Mutating a minibinder against holo-[acyl-carrier-protein] synthase

The target is bacterial holo-[acyl-carrier-protein] synthase: MTIVGMGTDLIEIDRMRQALARRGERLRQRLFTDREIAYCQAKRDPYPHYAARFAAKEAFFKALGSGWRGGLRWNEVEVVRTEMGKPTLALAGRVHQWAEARGIQEGNVQLSLTHSRDYALSTVIIHG

The starting design is a 91-residue minibinder: LKLKNIGKNLDKGGDPEEQIKLLFEENGLDDLSREVLKKAKTEEERTKAVNEKSDEILEQLKKLGIKIGAYYIPPHTSLEEILEEVEKEQQ

In silico complex, binder last:
């Protein structure tokens, strides 16, 4: 077993709430897929869930070792849930192509996300 | 030493997701969150502490003989800067 990369990101939920409130729905759609938005908006308080997903995507870009700077789109990394409710990452578009060129498939990416009242924390491990 | 168990369990065919969960629940990342929140007062300080701790975790994995191919780039530390860049770059 080889761990190819690891990333961790911590974000204050109130910062995410304020940022999304100020910047409108177009930015939300650039950061999150329609499925992620629907999931978050179904919650009584959607912002812990948005924050955890943003942290998950940043943790993923850290785990790749390049960070976001490669022209990779945020909404091409998607937090999805299995039937049992376990979160995983689905990759699309240029993100998928970039990962595939490096031998990284969705099954090689492990995600854990959690939040408290004030913070969201996400960790991604990429393994080979 | 909790990170040592991750490597061994993965080498034995252990579930990587279960190992990540253990890091969150009992072993290191819960401790990291508490220390970061307790000591760091700004988002910049919290991000720096998280990044430094992530580097320590990878170094410990290397010392355990686990192969590490990661390239670290510090993330943007400001949510607002990231959002501004997303608005500019994805029109």
């Amino acid at each position: 077993m080889t761990i190819v990369g690891m990333g961790t990101d911590l974000i204050e939920i109130d910062r995410m709430r304020q940022a999304l409130a100020r910047r409108g729905e177009r930015l939300r759609q650039r950061l999150f897929t329609d499925r992620e938005i629907a999931y978050c908006q179904a919650k009584r308080d959607p912002y812990p869930h948005y924050a955890a997903r943003f942290a998950a995507k940043e943790a993923f870009f850290k785990a790749l070792g390049s960070g976001w700077r490669g022209g990779l789109r945020w909404n091409e990394v998607e937090v999805v849930r299995t039937e049992m409710g376990k979160p995983t990452l689905a990759l699309a578009g240029r993100v998928h192509q970039w990962a595939e060129a490096r031998g990284i498939q969705e099954g090689n990416v492990q995600l854990s996300l959690t939040h408290s009242r004030d913070y969201a924390l996400s960790t991604v491990i990429i393994h080979g | 030493l909790k990170l040592k168990n991750i490597g061994k369990n993965l080498d034995k065919g252990g579930d990587p997701e279960e190992q990540i969960k253990l890091l969150f629940e009992e072993n290191g990342l819960d401790d990291l969150s508490r220390e970061v929140l307790k000591k760091a007062k700004t988002e910049e300080e919290r991000t720096k502490a998280v990044n430094e701790k992530s580097d320590e975790i990878l170094e410990q994995l290397k010392k355990l003989g686990i192969k590490i191919g990661a390239y670290y780039i510090p993330p943007h530390t400001s949510l607002e800067e990231i959002l501004e860049e997303v608005e500019k770059e994805q029109q």

The site has two parts. The binder's first three helices lie across target strands bearing Thr8, Leu10, Ser112 and Tyr119, while its fourth meets a mostly helical region around target Leu27, Phe54 and Trp74. All structures and binding effects here are computed, not measured. Each round mutates the parent, the best binder so far.

Problem: Does E89Q strengthen, weaken or preserve binding?

Solution: It strengthens it, by this estimate. Glu89, in the binder's tail, has no steady partner, whereas Gln89 makes a backbone hydrogen bond to target Arg30. Removing the charge may help the tail settle there. This variant becomes the parent.

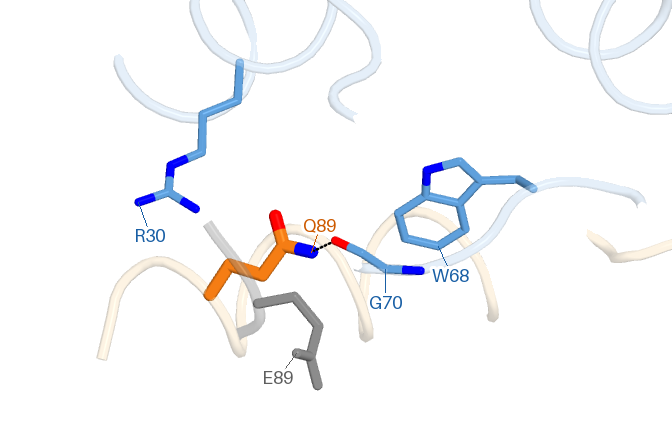
E89Q beside target Arg30 and Trp68, with the old side chain gray, the new one orange and target residues blue. The close-ups each come from a single predicted structure, whose polar contacts are dashed; the description keeps to bonds found in a majority of the models.

Problem: Is the binder improved by K21T with S54L?

Solution: It appears not; predicted binding worsens, and the variant cannot be placed reliably. In the parent, Lys21 in helix 1 only grazes target Gln110, while Ser54 in helix 3 hydrogen bonds to target Thr8. A leucine side chain cannot make that bond, which may be the cost, but neither mutation is tested alone. The parent stays.

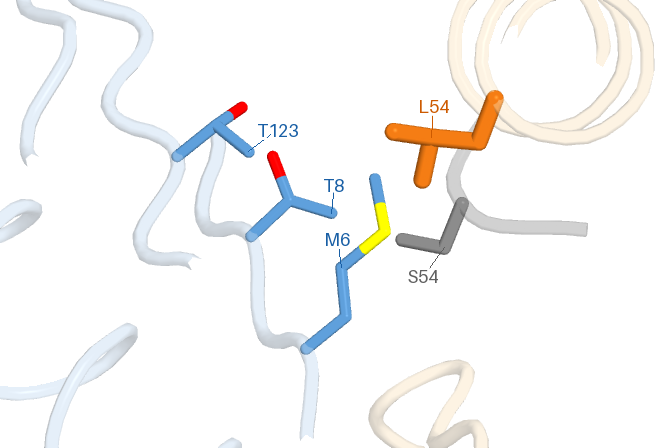
S54L with target Met6, Thr8 and Thr123.

Problem: Do F24E and I82N together weaken or strengthen the binder's grip?

Solution: They weaken the predicted grip severely, leaving no trustworthy pose. Phe24 in helix 1 normally covers target Gln110, Leu111, Ser112 and Ile125, and Ile82 in helix 4 nestles among target Phe54, Trp68 and Trp74. Polar replacements probably suit these greasy contacts poorly. Both are discarded.

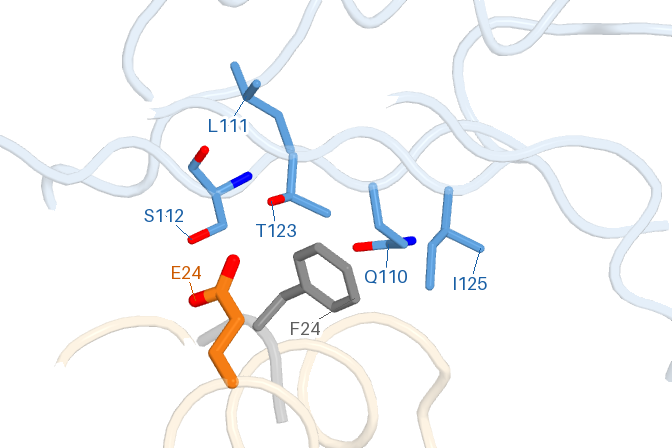
F24E laid onto the parent's pose, with target Gln110, Leu111, Ser112 and Ile125.

Problem: Should we expect L61G with Q90M to leave binding intact, or change it?

Solution: Expect it to stay about intact. Glycine gives up the contact between Leu61 in helix 3 and target Ile3. In the tail, Met90 keeps glutamine's contact with target Arg30 and adds target Arg26 and Leu27. Loss and gain may cancel, or both may be small. The parent is unchanged.

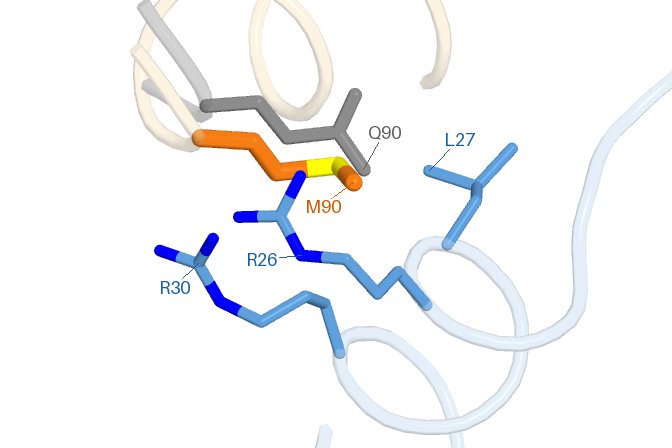
Q90M with target Arg26, Leu27 and Arg30.

Problem: If we introduce I20T and L58F, should the binder improve?

Solution: No, expect a steep decline, with no dependable pose to explain it. The parent's Ile20 in helix 1 touches target Met1, and its Leu58 in helix 3 touches target Met6. Threonine offers less nonpolar surface and phenylalanine needs more room, so either could be responsible. Neither is kept.

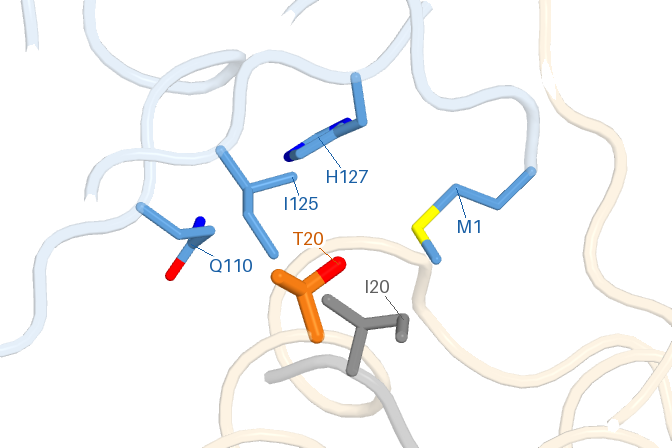
I20T with target Met1, Gln110, Ile125 and His127.

Problem: What is the verdict on S54N with L83Q?

Solution: Neutral; predicted binding is flat. Asn54, still small and polar, preserves serine's contact with target Met6 and hydrogen bond to target Thr8. In helix 4, Gln83 trades leucine's contacts with target Arg23, Leu27 and Leu31 for target Ala19. A new backbone bond from binder Ser78 to target Glu58 may compensate. The parent stands.

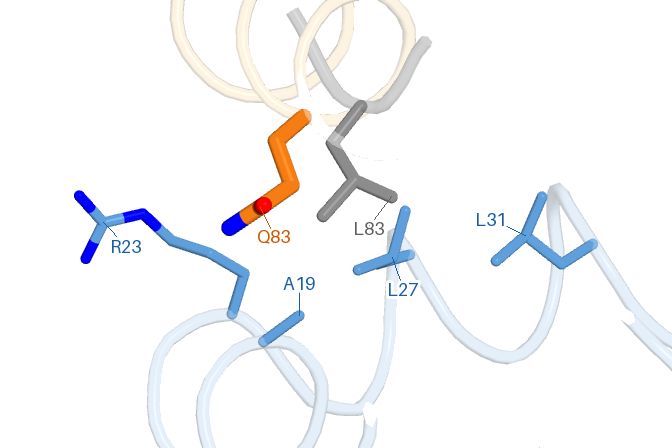
L83Q with target Ala19, Arg23, Leu27 and Leu31.

Problem: Does L10P with Q89E strengthen, weaken or preserve binding?

Solution: It weakens it, by this estimate. Restoring Glu89 exchanges the backbone bond to target Arg30 for contact with target Trp68, undoing the first round's mutation. Binder loop position 10 has no steady target contact either way, though proline could affect the fold. Both are dropped.

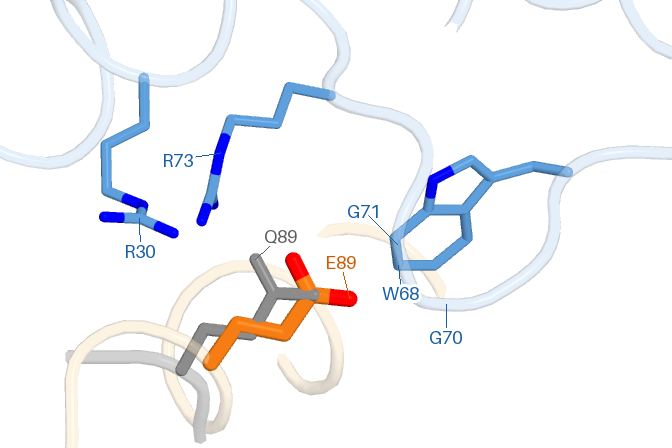
Q89E with target Arg30, Trp68 and Arg73.

Problem: Is the binder improved by P74V with E85F?

Solution: It appears so; predicted binding improves. In helix 4, Phe85 retains glutamate's contact with target Trp68 and adds target Arg69, both suitable neighbours for an aromatic ring. In the preceding loop, Val74 keeps proline's contacts with target Lys62 and Gly65 but leaves target Ser66 and Gly67. Their contributions cannot be separated, and both enter the parent.

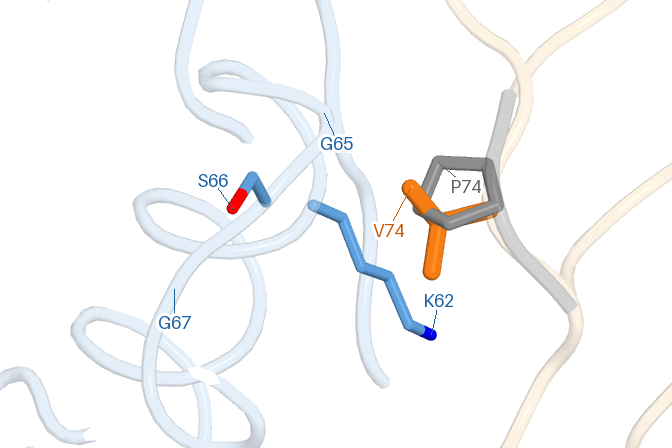
P74V with target Lys62, Gly65, Ser66 and Gly67.

Problem: Do Y72Q and T77V weaken or strengthen the grip?

Solution: They strengthen the modelled grip greatly. Both sit in the loop before helix 4. Gln72 brushes target Lys62 and Gly65, where tyrosine has no steady contact. Val77 stays against target Trp68 but loses threonine's hydrogen bond to target Arg69. Farther away, binder Asp30 gains a hydrogen bond to target Thr114. These modest shifts do not readily explain so large a gain. Both mutations are carried forward.

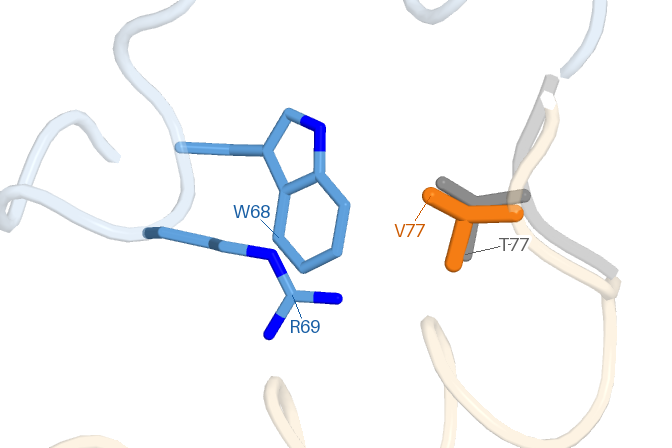
T77V with target Trp68 and Arg69.

Problem: Should we expect L37A to leave binding intact, or change it?

Solution: Expect a change, much for the worse. Leu37 in helix 2 spans target Leu10, His115, Ser116, Tyr119 and Leu121, of which alanine reaches only Tyr119. The short side chain probably leaves a largely hydrophobic hollow unfilled. The parent keeps leucine.

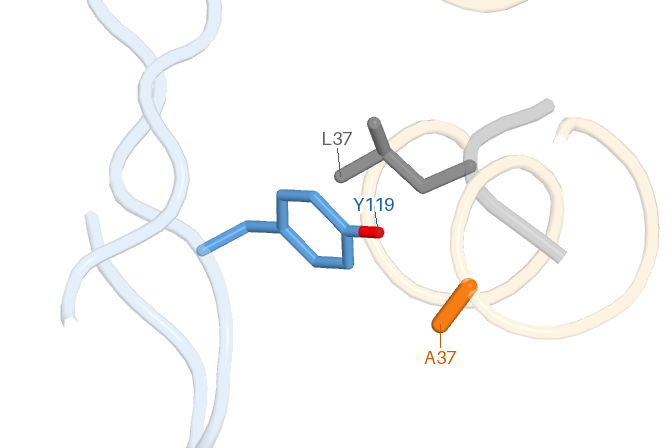
L37A near target Tyr119, with the parent laid onto the new pose.

Problem: If we introduce K53Y, should the binder improve?

Solution: No, expect a decline. Lys53 in helix 3 hydrogen bonds to target Ser112 and Thr123 while lying against target Leu121. Tyrosine keeps that last contact and adds target Thr8, but loses both bonds. The ring seems a poorer fit here than the flexible amine, so lysine stays.

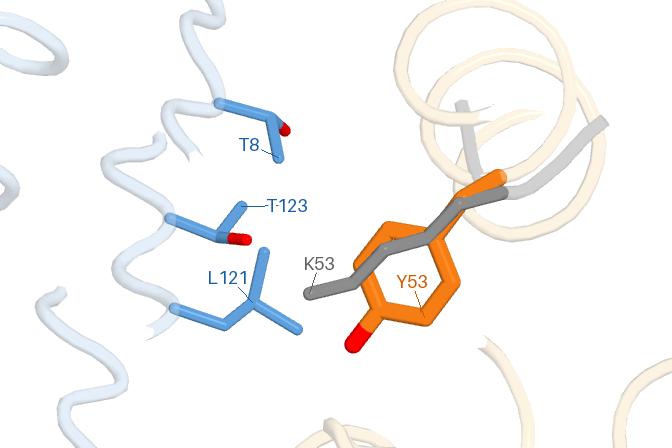
K53Y with target Thr8, Leu121 and Thr123, the parent laid onto the new pose.

Problem: What is the verdict on I82L?

Solution: Strongly unfavourable; predicted binding falls sharply. Ile82 touches target Phe54, Glu58, Trp68 and Trp74, and leucine holds only Phe54 and Trp68 of these. The two side chains are equal in size and similarly hydrophobic, suggesting that this aromatic pocket is sensitive to where the chain branches. Isoleucine remains.

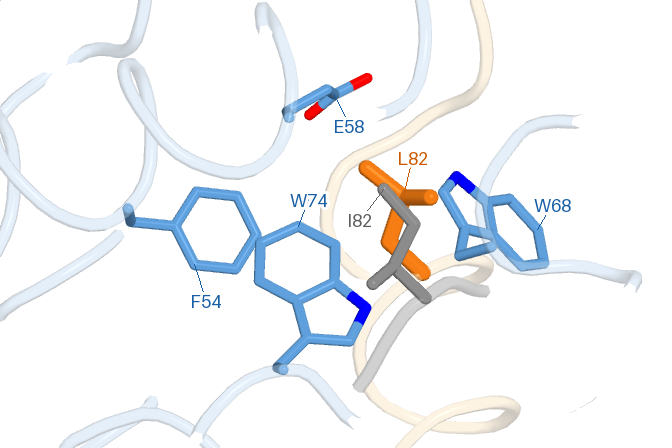
I82L with target Phe54, Glu58, Trp68 and Trp74.

Problem: Does E17K with K53Y strengthen, weaken or preserve binding?

Solution: It weakens it, by this estimate. Tyr53 now hydrogen bonds to target Thr123 but still lacks lysine's bond to target Ser112. In helix 1, Lys17 keeps glutamate's contact with target Met1 and loses target His127. The outcome resembles K53Y alone, and the pair is set aside.

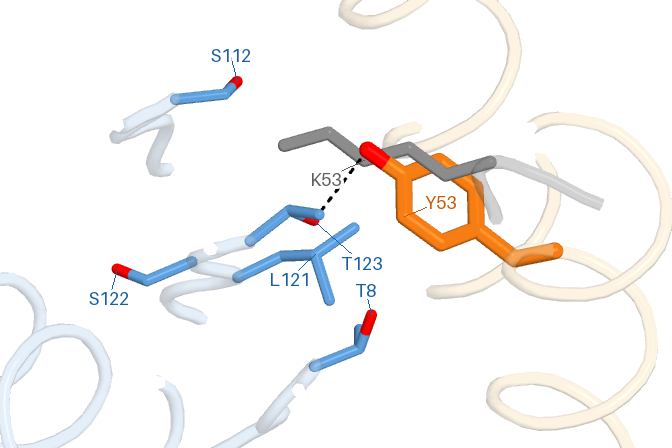
K53Y with target Thr8, Ser112, Leu121 and Thr123.

Problem: Is the binder improved by L37A with K53Y?

Solution: It appears not; predicted binding hardly changes, although each mutation hurts alone. Ala37 only skims target Tyr119, and Tyr53 meets target Thr8 and Leu121 without lysine's hydrogen bonds. Both positions border target Leu121 in the parent, so shrinking one may make room for enlarging the other. Binder Leu29 also picks up target Thr114 and His115, which may help. The parent is retained.

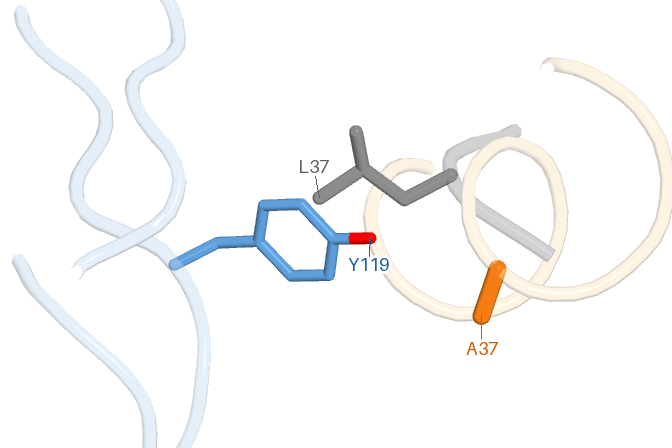
L37A beside target Tyr119, with the parent overlaid on the new pose.

Problem: Do E17K and L37A weaken or strengthen the grip?

Solution: They weaken the predicted grip greatly. Lys17 loses target His127 but finds a hydrogen bond to the backbone of target Gly107, while Ala37 again reaches only target Tyr119. The new bond apparently cannot replace leucine's packing, and neither mutation is adopted.

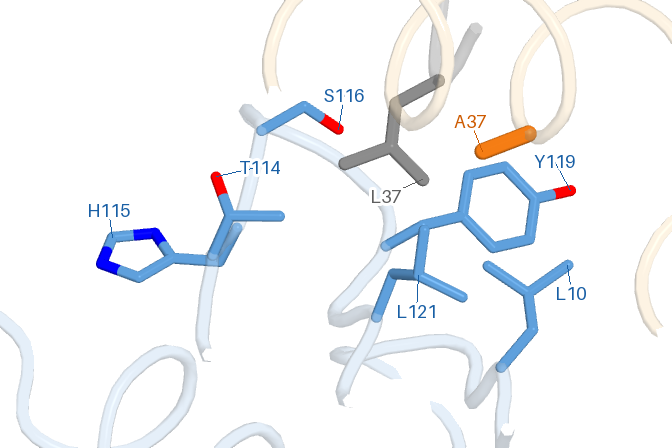
L37A with target Leu10, His115, Ser116, Tyr119 and Leu121.

Problem: Should we expect I68V with Q89E to leave binding intact, or change it?

Solution: Expect a change for the worse. Loop residue Val68 touches target Ile3, as isoleucine does. Glu89, however, loses glutamine's hydrogen bonds to target Arg30 and the backbone of target Leu72, and binder Gln90 loses its backbone bond to target Arg73. Glutamine's side chain can donate a hydrogen bond where glutamate's cannot, and the first round also points to Q89E as the likelier cause. The parent stays.

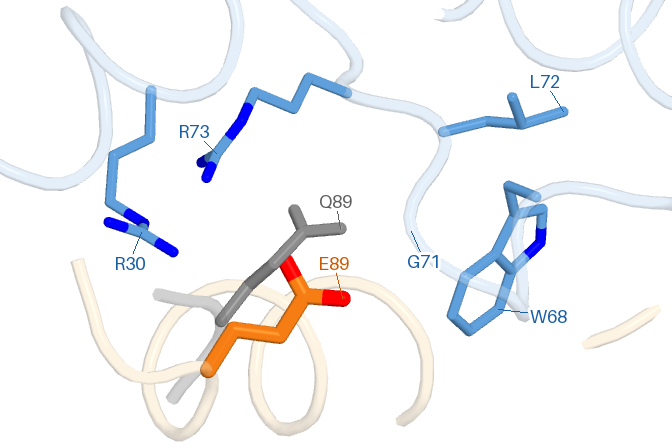
Q89E with target Arg30, Leu72 and Arg73.

Problem: If we introduce Q19D and D30V, should the binder improve?

Solution: No, expect a large decline. In helix 2, Val30 still touches target Thr114 but cannot make aspartate's hydrogen bond to it. Position 19 in binder helix 1 has no steady target contact before or after. The lost bond is a plausible cause, though Asp19 might also unsettle its helix. Both are rejected.

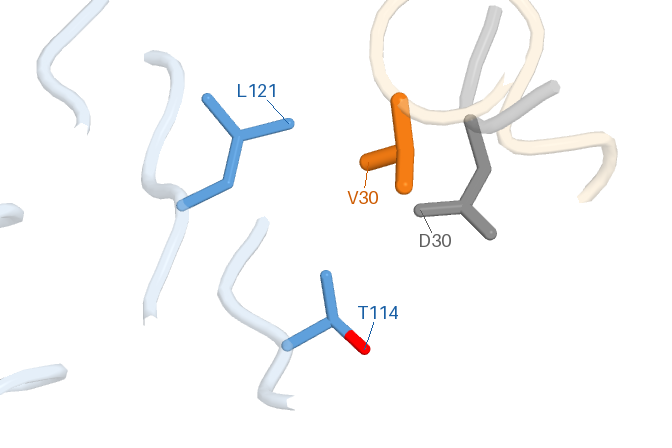
D30V with target Thr114 and Leu121, the parent laid onto the new pose.

Problem: What is the verdict on N9K?

Solution: Unfavourable; computed binding goes down. Neither residue at this loop position holds the target, so the effect is presumably indirect. Binder Glu17 and Ile20 lose target His127, and target Lys86 loses binder Glu25 while coming near the like charge of binder Lys21. Asparagine is kept.

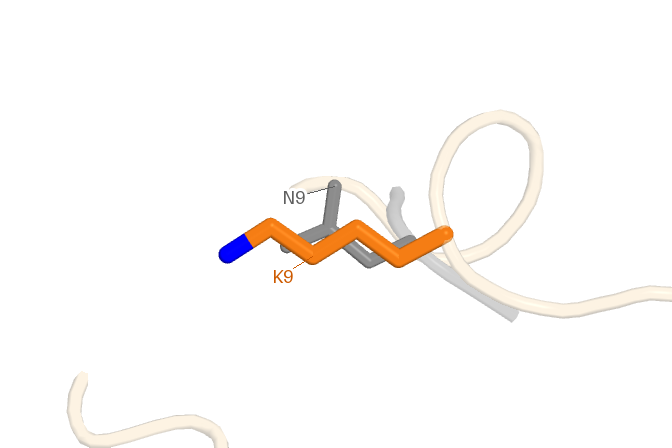
N9K with the parent laid onto the new pose and no target residue close enough to draw.

Problem: Does S54E with E81H strengthen, weaken or preserve binding?

Solution: It weakens it greatly, by this estimate. Glu54 keeps serine's hydrogen bond to target Thr8, adds one to that residue's backbone and touches target Met6, but may pay for burying a charge. In helix 4, His81 gives up glutamate's salt bridge with target Arg69 and scarcely reaches target Trp68. Either mutation could be responsible, and neither is kept.

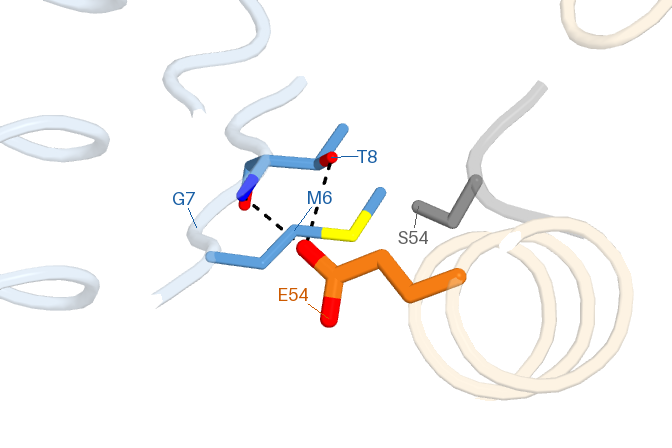
S54E with target Met6, Gly7 and Thr8.

The best design comes from the ninth round and carries Y72Q, P74V, T77V, E85F and E89Q. It is predicted to bind far better than the start, with a confidently modelled interface.

Its sequence is: LKLKNIGKNLDKGGDPEEQIKLLFEENGLDDLSREVLKKAKTEEERTKAVNEKSDEILEQLKKLGIKIGAYQIVPHVSLEEILEFVEKQQQ

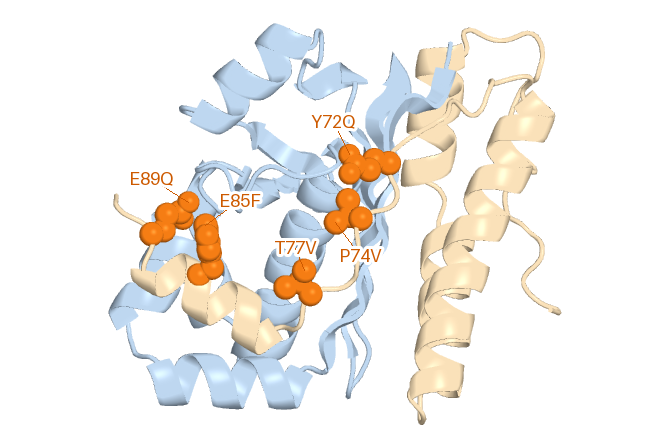
The final complex, with the target pale blue, the binder pale orange and side chains that differ from the start as orange spheres.

Along the target's strands, the predictions favour hydrophobic packing interspersed with hydrogen bonds. Binder Leu37 fills the space by target Leu10, Tyr119 and Leu121, while binder Lys53 bonds to target Ser112 and Thr123. These positions are best considered together, since alanine and tyrosine are tolerated there only as a pair. Less directly, paired mutations support nonpolar Ile20 and Phe24 in the binder, Asp30 facing target Thr114, and a small, neutral, polar residue at binder position 54 facing target Thr8.

On the helical side, the predictions favour isoleucine at binder position 82, in the pocket formed by target Phe54, Trp68 and Trp74, and glutamine at binder position 89, near target Arg30. They also favour the binder pairs Val74 with Phe85 and Gln72 with Val77, each of which sets a nonpolar side chain against target Trp68. They argue against putting charges into greasy contacts, giving up the salt bridge between binder Glu81 and target Arg69, and assuming that a conservative or remote mutation is harmless.